The starting design is a 118-residue nanobody modelled against a largely helical patch of an ACP phosphodiesterase from Bacteroidota. The structures and binding changes described here are all computed, not measured.

Target sequence: MNYLSHIYLSGDNEDIILGNFLGDYVKGHLSKLHDTSYNKDIILGIALHRQIDAFTDQHPIVKQSMSRIRHRYHKFSGIVIDMFYDHIFAKNFHHFSAIELENFSANFYQILQKREDDLPAALDRMIISMTSRDWLTNYANLEGLKWSLKGISSRLKYESDIENATEILTAQYQEFEDDFFQFFPEIQAHCQKFIENPVF

Starting nanobody: QWQLVESGGGLVQAGGSLRLSCTASGFTLSDYNMGWYRQTAGNEREWVAFIGINGRAVYADSVKGRFTISRDNAKNTVYLQMNSLKPEDTAVYYCAADEYYSYDILHWGQGTPVTVSS

Predicted complex (target, then binder):
């Protein structure tokens, strides 16, 4: 799962949303984070980010999706499936929210702008790129998916060719869509339960 | 084909000001997020300032409050206004355009040297 699904699964609490967004940046044991400027709900958001990744990585349905592309993408299969799921989620966003995808994305960008002082300066350029080019809304189309995969590929240590994975997606679209729709209710229920009774 | 050309560098005394310009040719600057970077001898290039296509600007801590990035899309040009210059601002300054779905650099300029004397 990537940015769009992570933010959606955070619910409406801005601090939890912010913590989930920070989840890839913030490293180390959660018990050490109480010594930071991060409040309780930001720390919960970081913990939620890790819960989503752990639940996703070990899930049988996600492993099935990865198996469809493992022959081509091997160790990059997880990254590719994360983006495929965010694409399918974005394309079908009206099934999950009464808010239009464009408005959901814009609301998140407003949180990032409003909370600028709570965000590390190291993320400043990424946040400008994400908000100015509307990354989350553009996950819904194949061109946006391809550009997002290209951006990830440019940051990988090794050549990956993952931007061309959209060819496999289109060839087996129904299979990936069916996998996503079986998976997403389970991760959604897991996240709701975790937020209501956090154990970390 | 695609070029970024920096100008406006030179020698200036500490406390002085310079305005750098970077003009694009071969592409439309308004389609890109733009940045300024600087490099001292023996070091890697350091990010200085970044401006989005929506006009939002962010700065490295070392220059915040002293430097201002701006763009003039009609002139296909990005600027760096450098005020309250310090000797540690001495560097070759580079203009850069980002990649579409990341903040990785797609195009680099040739650089313009800035020397700040004490």
């Amino acid at each position: 799962m990537n940015y769009l699904s992570h933010i959606y699964l955070s619910g409406d609490n801005e601090d939890i949303i912010l913590g989930n967004f920070l989840g890839d940046y913030v490293k180390g044991h959660l018990s050490k984070l109480h010594d930071t400027s991060y409040n309780k709900d930001i720390i919960l958001g970081i913990a939620l980010h890790r819960q989503i990744d752990a639940f996703t990585d070990q899930h049988p349905i996600v492993k099935q999706s990865m198996s469809r592309i493992r022959h081509r993408y091997h160790k990059f299969s997880g990254i590719v499936i994360d983006m495929f799921y965010d694409h399918i989620f974005a394309k079908n966003f009206h099934h999950f929210s009464a808010i239009e995808l464009e408005n959901f994305s814009a609301n998140f960008y407003q949180i990032l702008q409003k909370r600028e002082d709570d965000l590390p300066a190291a993320l400043d350029r990424m946040i400008i790129s994400m908000t100015s080019r509307d990354w989350l809304t553009n996950y819904a189309n194949l061109e946006g998916l391809k550009w997002s995969l290209k951006g990830i590929s440019s940051r990988l240590k090794y050549e990956s060719d993952i931007e061309n994975a959209t060819e496999i997606l289109t060839a087996q679209y129904q299979e990936f869509e069916d996998d996503f729709f079986q998976f997403f209710p389970e991760i959604q229920a897991h996240c709701q339960k975790f937020i209501e009774n956090p154990v970390f | 084909q695609w070029q970024l050309v920096e100008s406006g560098g030179g020698l200036v005394q500490a406390g002085g000001s310079l305005r750098l310009s970077c003009t694009a040719s071969g592409f439309t600057l308004s389609d890109y997020n733009m940045g300024w970077y600087r490099q001292t001898a023996g070091n890697e290039r350091e990010w200085v300032a970044f401006i989005g296509i929506n006009g939002r600007a962010v700065y490295a801590d070392s220059v915040k409050g002293r430097f201002t990035i701006s763009r003039d899309n009609a002139k296909n040009t990005v600027y760096l206004q450098m005020n309250s210059l310090k000797p540690e601002d001495t560097a070759v300054y580079y203009c850069a355009a980002d990649e579409y779905y990341s903040y990785d650099i797609l195009h680099w300029g040739q650089g313009t040297p800035v020397t700040v004397s004490s």

Numbering runs sequentially along each chain and follows no antibody scheme. The binder's framework residues Y37 and W47, with F50 of CDR2 and Y103 of CDR3, gather around target R125. In CDR1, N33 hydrogen-bonds to target S132, and D31 makes a backbone hydrogen bond with target R133. CDR3 forms a salt bridge to that arginine through D98 and lays Y100 and Y101 against target W147.

Each step mutates the parent sequence, meaning the best binder design so far, and is compared with it.

## Step 1: V58→I and Y100→F

The V58→I, Y100→F variant's predicted grip on the target is far looser than before. In the parent, V58 of CDR2 rests on target D124 and I128, while Y100 lies against target W147 and shares a backbone hydrogen bond with target R133. The mutations only add a methyl group and remove a hydroxyl, yet the variant cannot be placed reliably. The contacts do not explain so large a drop.

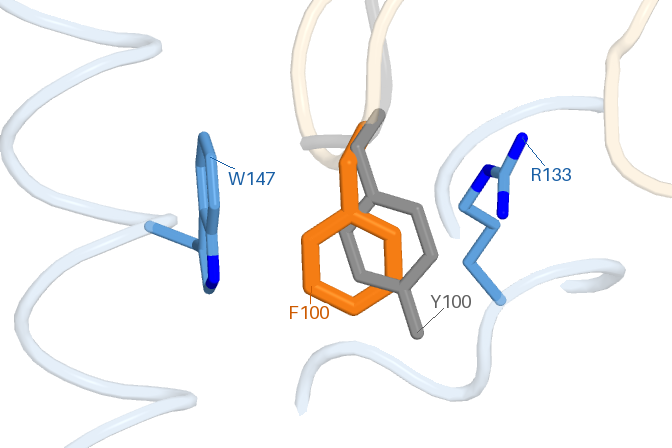
Y100→F beside target R133 and W147, with the old side chain gray, the new one orange and target residues blue. Here and below, any dashes link polar atoms that lie close in one sampled model; the description keeps to bonds found in a majority of the models.

## Step 2: N33→W and V58→F

The N33→W, V58→F variant is predicted to be a much weaker binder than the parent sequence. A bulky indole replaces the small amide that bonds to target S132, and a phenyl ring replaces the valine beside target D124 and I128. No dependable binding mode emerges. Crowding at either site is a plausible cause.

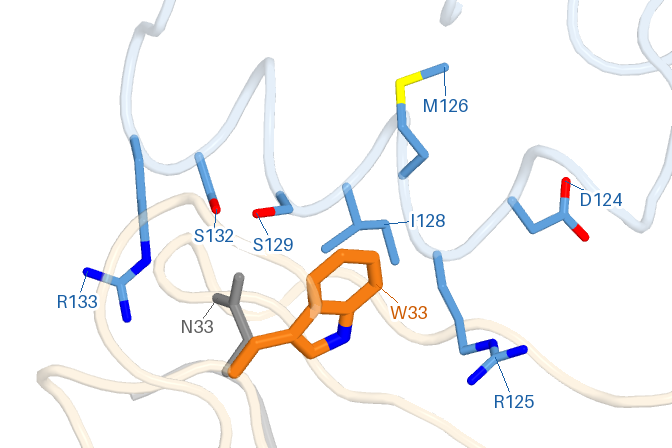
N33→W, laid onto the parent's pose, near target I128, S129, S132 and R133.

## Step 3: D98→I and Y103→H

With D98→I and Y103→H, predicted binding goes down sharply. In the parent's CDR3, D98 pairs with target R133 and Y103 covers target R125 and M126. Isoleucine puts a branched hydrocarbon next to a charge, and histidine offers a smaller, more polar ring for packing. Either could be costly, but the variant's placement is too uncertain to tell.

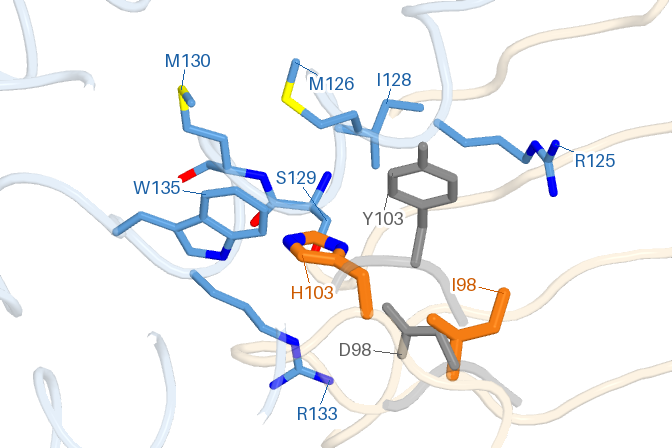
Y103→H and D98→I, laid onto the parent's pose, with target R125, M126 and R133.

## Step 4: N33→I and Y100→N

The N33→I, Y100→N variant has a looser predicted hold on the target. Isoleucine cannot make the side-chain hydrogen bond that N33 offers target S132, and asparagine has no ring to set against target W147. The modelled complex is unreliable, so whether either difference causes the decline remains open.

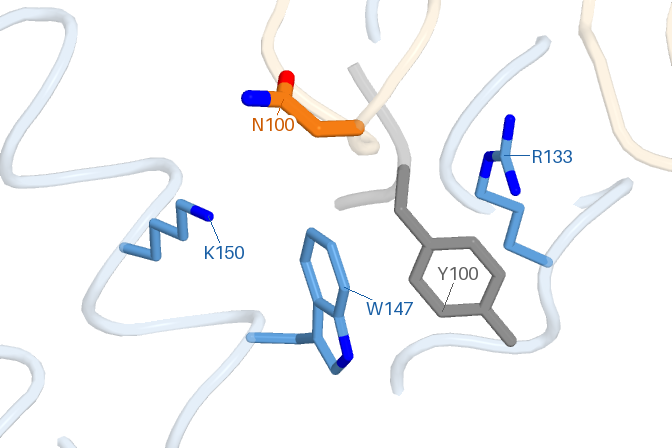
Y100→N with target R133, W147 and K150.

## Step 5: F50→M and E99→Y

Carrying F50→M and E99→Y, the nanobody is expected to be a weaker binder than the parent sequence. F50 presents a flat, rigid face to target R125 and I128, which flexible methionine may not reproduce. E99 of CDR3 only grazes target K150 and S154, though tyrosine removes a negative charge near that lysine. The variant has no well-defined position from which to read new contacts.

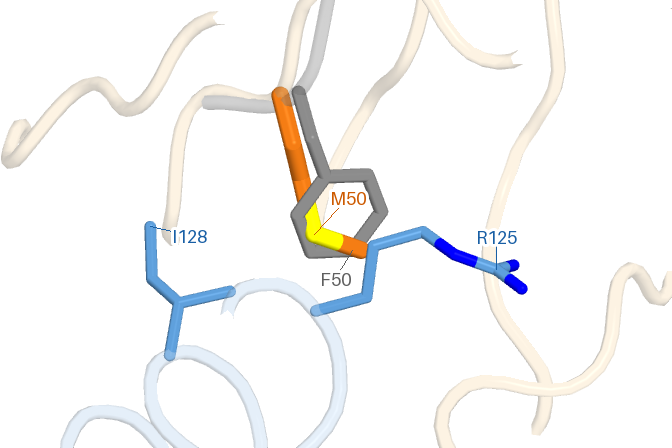
F50→M beside target R125 and I128.

## Step 6: D31→N and F50→V

Computed binding goes down with D31→N and F50→V. The bond between binder D31 and target R133 involves backbone, so asparagine could in principle keep it. Valine has much less reach than phenylalanine toward target R125 and I128. That makes lost packing a reasonable suspect, although the mutations are not separated and the docking is uncertain. The starting design remains the parent sequence.

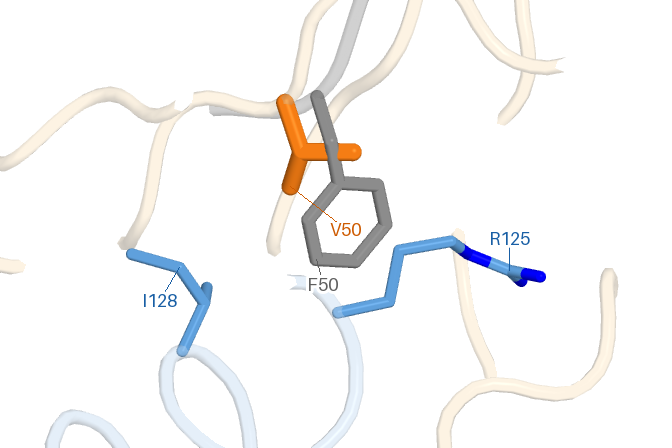
F50→V beside target R125 and I128.

## Step 7: Y100→G and Y101→F

The Y100→G, Y101→F variant's modelled grip is tighter than before. Binder position 100 gives up its packing on target W147, and its backbone hydrogen bond moves from target R133 to W135. Position 101 loses its hydrogen bond to target N138 and its contact with target G144 and S148. As phenylalanine, it lies against target R133 and W147 and makes a backbone bond with target W135.

Elsewhere, binder N33 gains a hydrogen bond to target S129, while binder I53 and E99 engage target R133 through packing and a backbone bond, respectively. Glycine's flexibility may let CDR3 settle differently, but the credit belongs to the pair. Both mutations are carried forward.

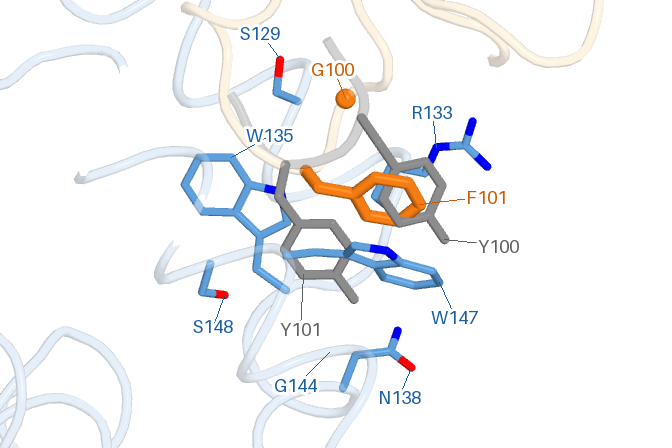
Y101→F and Y100→G among target R133, W135, N138 and W147.

## Step 8: N33→Y and F50→Q

The N33→Y, F50→Q variant is a far weaker predicted binder than the parent sequence. Tyrosine puts a large ring where N33 now bonds to target S129, and glutamine puts a polar amide where F50 meets target R125 and I128. No convincing complex forms. The pair probably reverses what these sites prefer: compact and polar at 33, aromatic at 50.

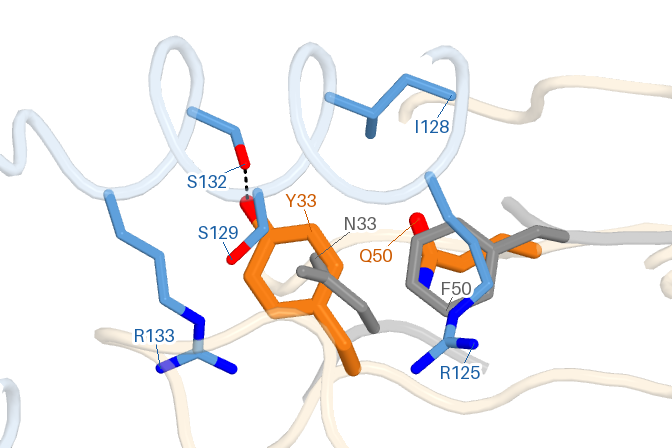
N33→Y and F50→Q with target R125, I128, S129 and S132.

## Step 9: V58→A and D98→A

With V58→A and D98→A, predicted binding goes up substantially. Binder A58 keeps contact with target D124 but lets go of target I128. In this parent, D98 no longer forms its salt bridge and only brushes target S129, so alanine has little to lose there. It just skims target R133.

The neighbors in CDR3 rearrange. E99 trades its backbone bond with target R133 for packing on target W147 and a salt bridge to target K150, and the backbone bond of G100 switches from target W135 to R133. In CDR1, N33 loses its bond to target S129. Trimming bulk, or removing an underused charge, may allow a better fit. Both alanines join the parent sequence.

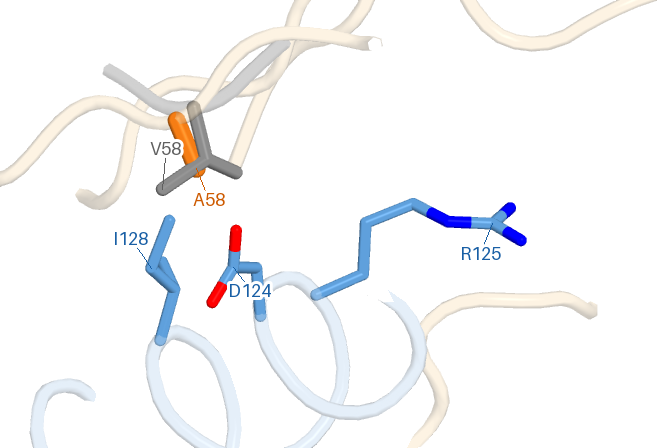
V58→A beside target D124, R125 and I128.

## Step 10: G100→E and Y103→F

The G100→E, Y103→F variant is predicted to grip the target more loosely. Binder E100 leans on target R133 and W147 but lacks glycine's backbone bond, and its neighbor E99 loses both target W147 and the salt bridge to target K150. Binder F103 keeps target R125 and M126 but no longer reaches S129, W135 or R155. The backbone bond between binder F101 and target S129 also goes. The new glutamate may displace its neighbor, and the missing hydroxyl may shorten the ring's reach. Neither mutation is kept.

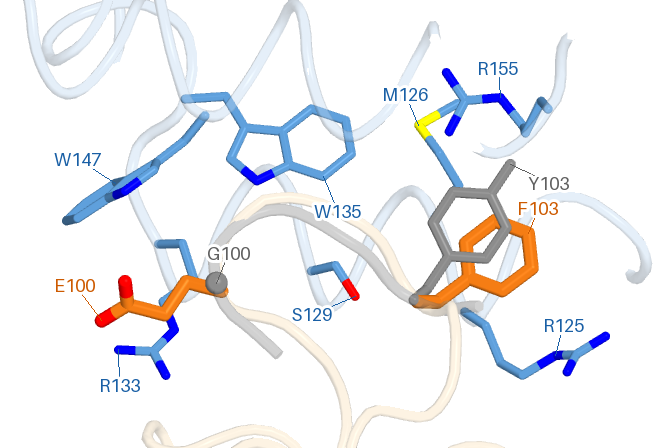
Y103→F and G100→E with target R125, M126, R133 and W147.

## Step 11: N33→D and F101→Q

The N33→D, F101→Q variant is computed to be a stronger binder than the parent sequence. Binder D33 keeps the hydrogen bond to target S132 and adds contact with target R133. A negative charge plausibly suits that spot, although no salt bridge appears.

Binder Q101 still fits against target R133, W135, N138 and W147, so this packing does not require a ring. It loses target G144 and the backbone bonds with target S129 and W135. Binder E99 also loses its salt bridge, and binder Y103 its contact with target S129, so the contacts explain the gain only in part. Both mutations are carried forward.

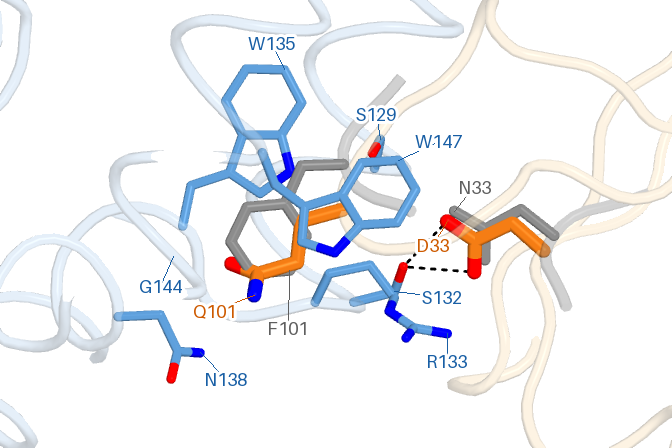
F101→Q and N33→D among target S132, R133, W135, N138 and W147.

## Step 12: Y32→N and D33→F

Expected binding falls steeply with Y32→N and D33→F. Y32 of CDR1 makes only glancing contact with target R133, whereas D33 touches that arginine and bonds to target S132. The variant finds no trustworthy placement and is set aside. Phenylalanine joins tryptophan, isoleucine and tyrosine as larger residues at 33 in poorer variants, which suggests a small polar site, though each comes with another mutation.

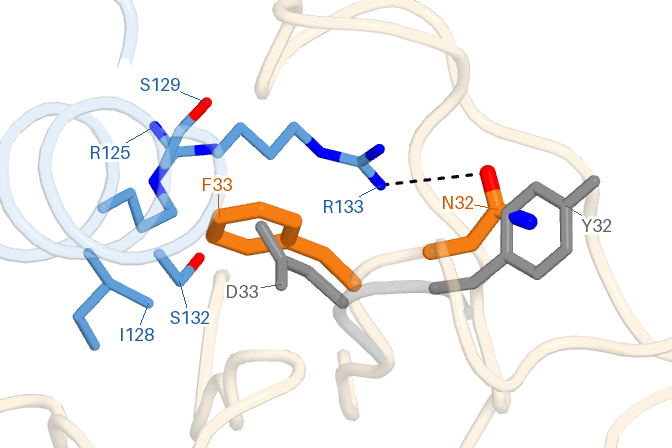
D33→F and Y32→N near target S129, S132 and R133.

## Step 13: Q101→R and D104→G

The Q101→R, D104→G variant's computed hold on the target is much looser than before. Binder R101 gains a salt bridge to target E143 and a backbone bond with target W135, but brings its positive charge close to target R133. Glycine at 104 removes CDR3's salt bridge to target R155 and makes no lasting contact.

Binder D33 shifts from target S132 and R133 to S129, and the backbone bond of binder G100 moves from target R133 to W135. Repulsion and the lost ion pair could each outweigh the new contacts. The parent sequence stands.

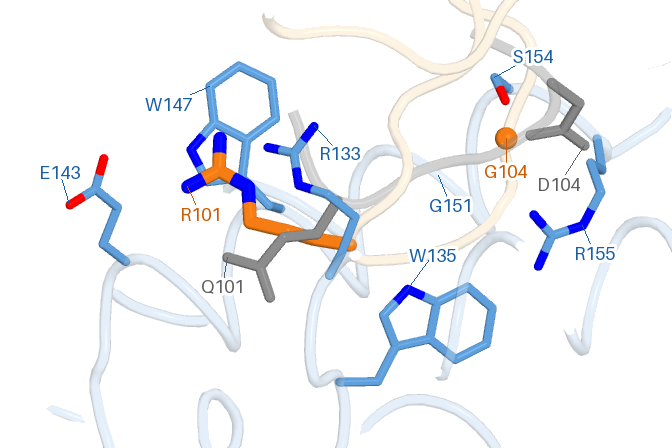
Q101→R and D104→G with target R133, E143, W147 and R155.

## Step 14: G52→N and G100→S

With G52→N and G100→S, the nanobody is predicted to be a much weaker binder than the parent sequence. G52 of CDR2 sits just within reach of target I128 and S132, and G100 makes a backbone bond with target R133. Either site may need glycine's small size or backbone freedom, but the variant's orientation is too uncertain to show this. Both glycines stay.

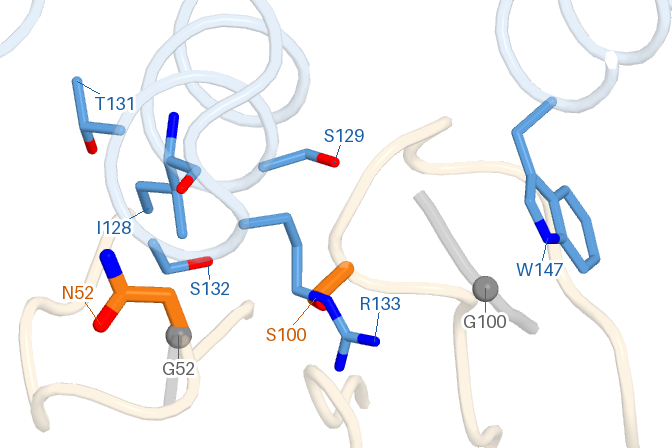
G100→S and G52→N, laid onto the parent's pose, near target I128, S132, R133 and W147.

## Step 15: F50→L and Y103→F

Under F50→L and Y103→F, modelled binding goes down a long way. Binder L50 keeps target R125 but loses I128. Binder F103 also stays on target R125, while exchanging M126, W135 and R155 for I128 and S129. Framework Y37 loses its hydrogen bond to target R125.

Binder D33 swaps its bond to target S132 for a salt bridge to R133, and binder Q101 picks up target G151 and R155, but these gains do not compensate. A disturbed aromatic cluster around target R125 is a likely cause. The parent sequence is unchanged.

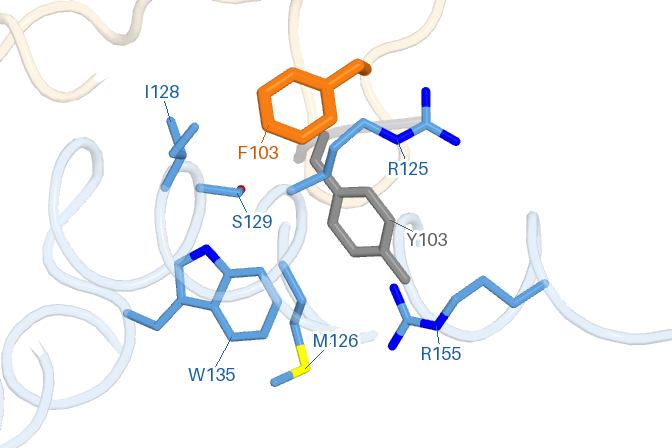
Y103→F among target R125, M126, I128, S129, W135 and R155.

## Step 16: D31→Y and Y103→Q

The D31→Y, Y103→Q variant's predicted grip is far looser than before. Tyrosine at 31 adds bulk and removes an acid near target R133. Glutamine at 103 takes away the ring that spans target R125, M126, W135 and R155. No credible arrangement emerges, and neither mutation is kept. The result fits a preference for tyrosine at 103 without isolating it.

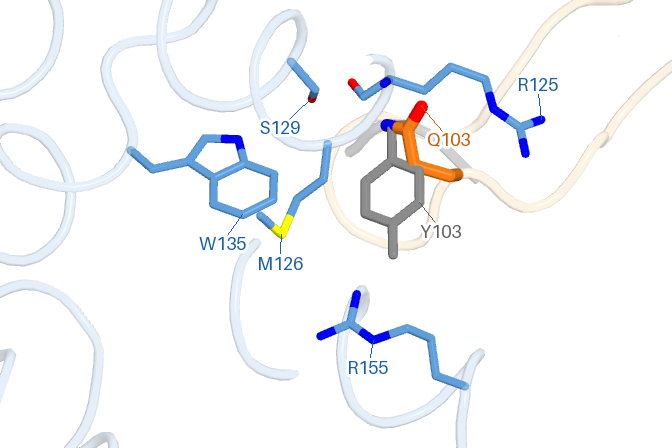
Y103→Q with target R125, M126, W135 and R155.

## The resulting design

The best design is the step 11 variant, predicted to bind far better than the start. It differs from the start by N33→D, V58→A, D98→A, Y100→G and Y101→Q.

Final sequence: QWQLVESGGGLVQAGGSLRLSCTASGFTLSDYDMGWYRQTAGNEREWVAFIGINGRAAYADSVKGRFTISRDNAKNTVYLQMNSLKPEDTAVYYCAAAEGQSYDILHWGQGTPVTVSS

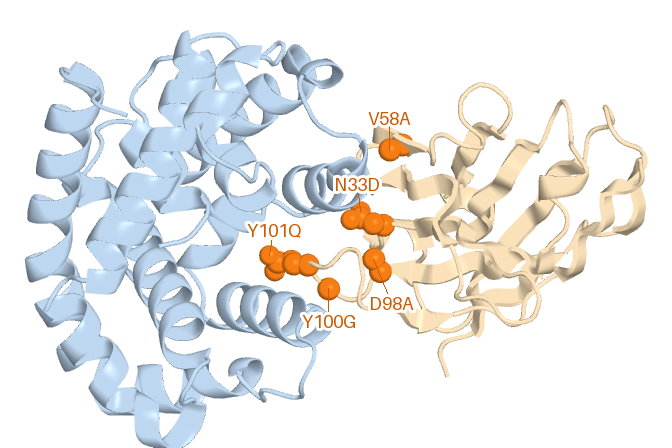
The whole final complex, with the target pale blue, the binder pale orange and side chains that differ from the start as orange spheres.

## What this target wants from a binder

Because the mutations come in pairs, preferences at single positions are inferences. The predictions favor an aromatic cluster around target R125, made of binder Y37, W47, F50 and Y103. Every variant that replaces F50 or Y103 fares worse.

Near target S132 and R133, they favor a small polar or acidic residue at binder position 33 and glycine at 100. Glutamine or phenylalanine at 101 fits against target R133, W135 and W147. Alanine suits binder positions 58 and 98, and the best design keeps an acid at 104 paired with target R155.

The predictions argue against large side chains at binder position 33, added bulk at 52 or 58, and a positive charge at 101 beside target R133. They also caution against judging a variant by a salt bridge alone, since one can appear in a poorer design and vanish in a better one.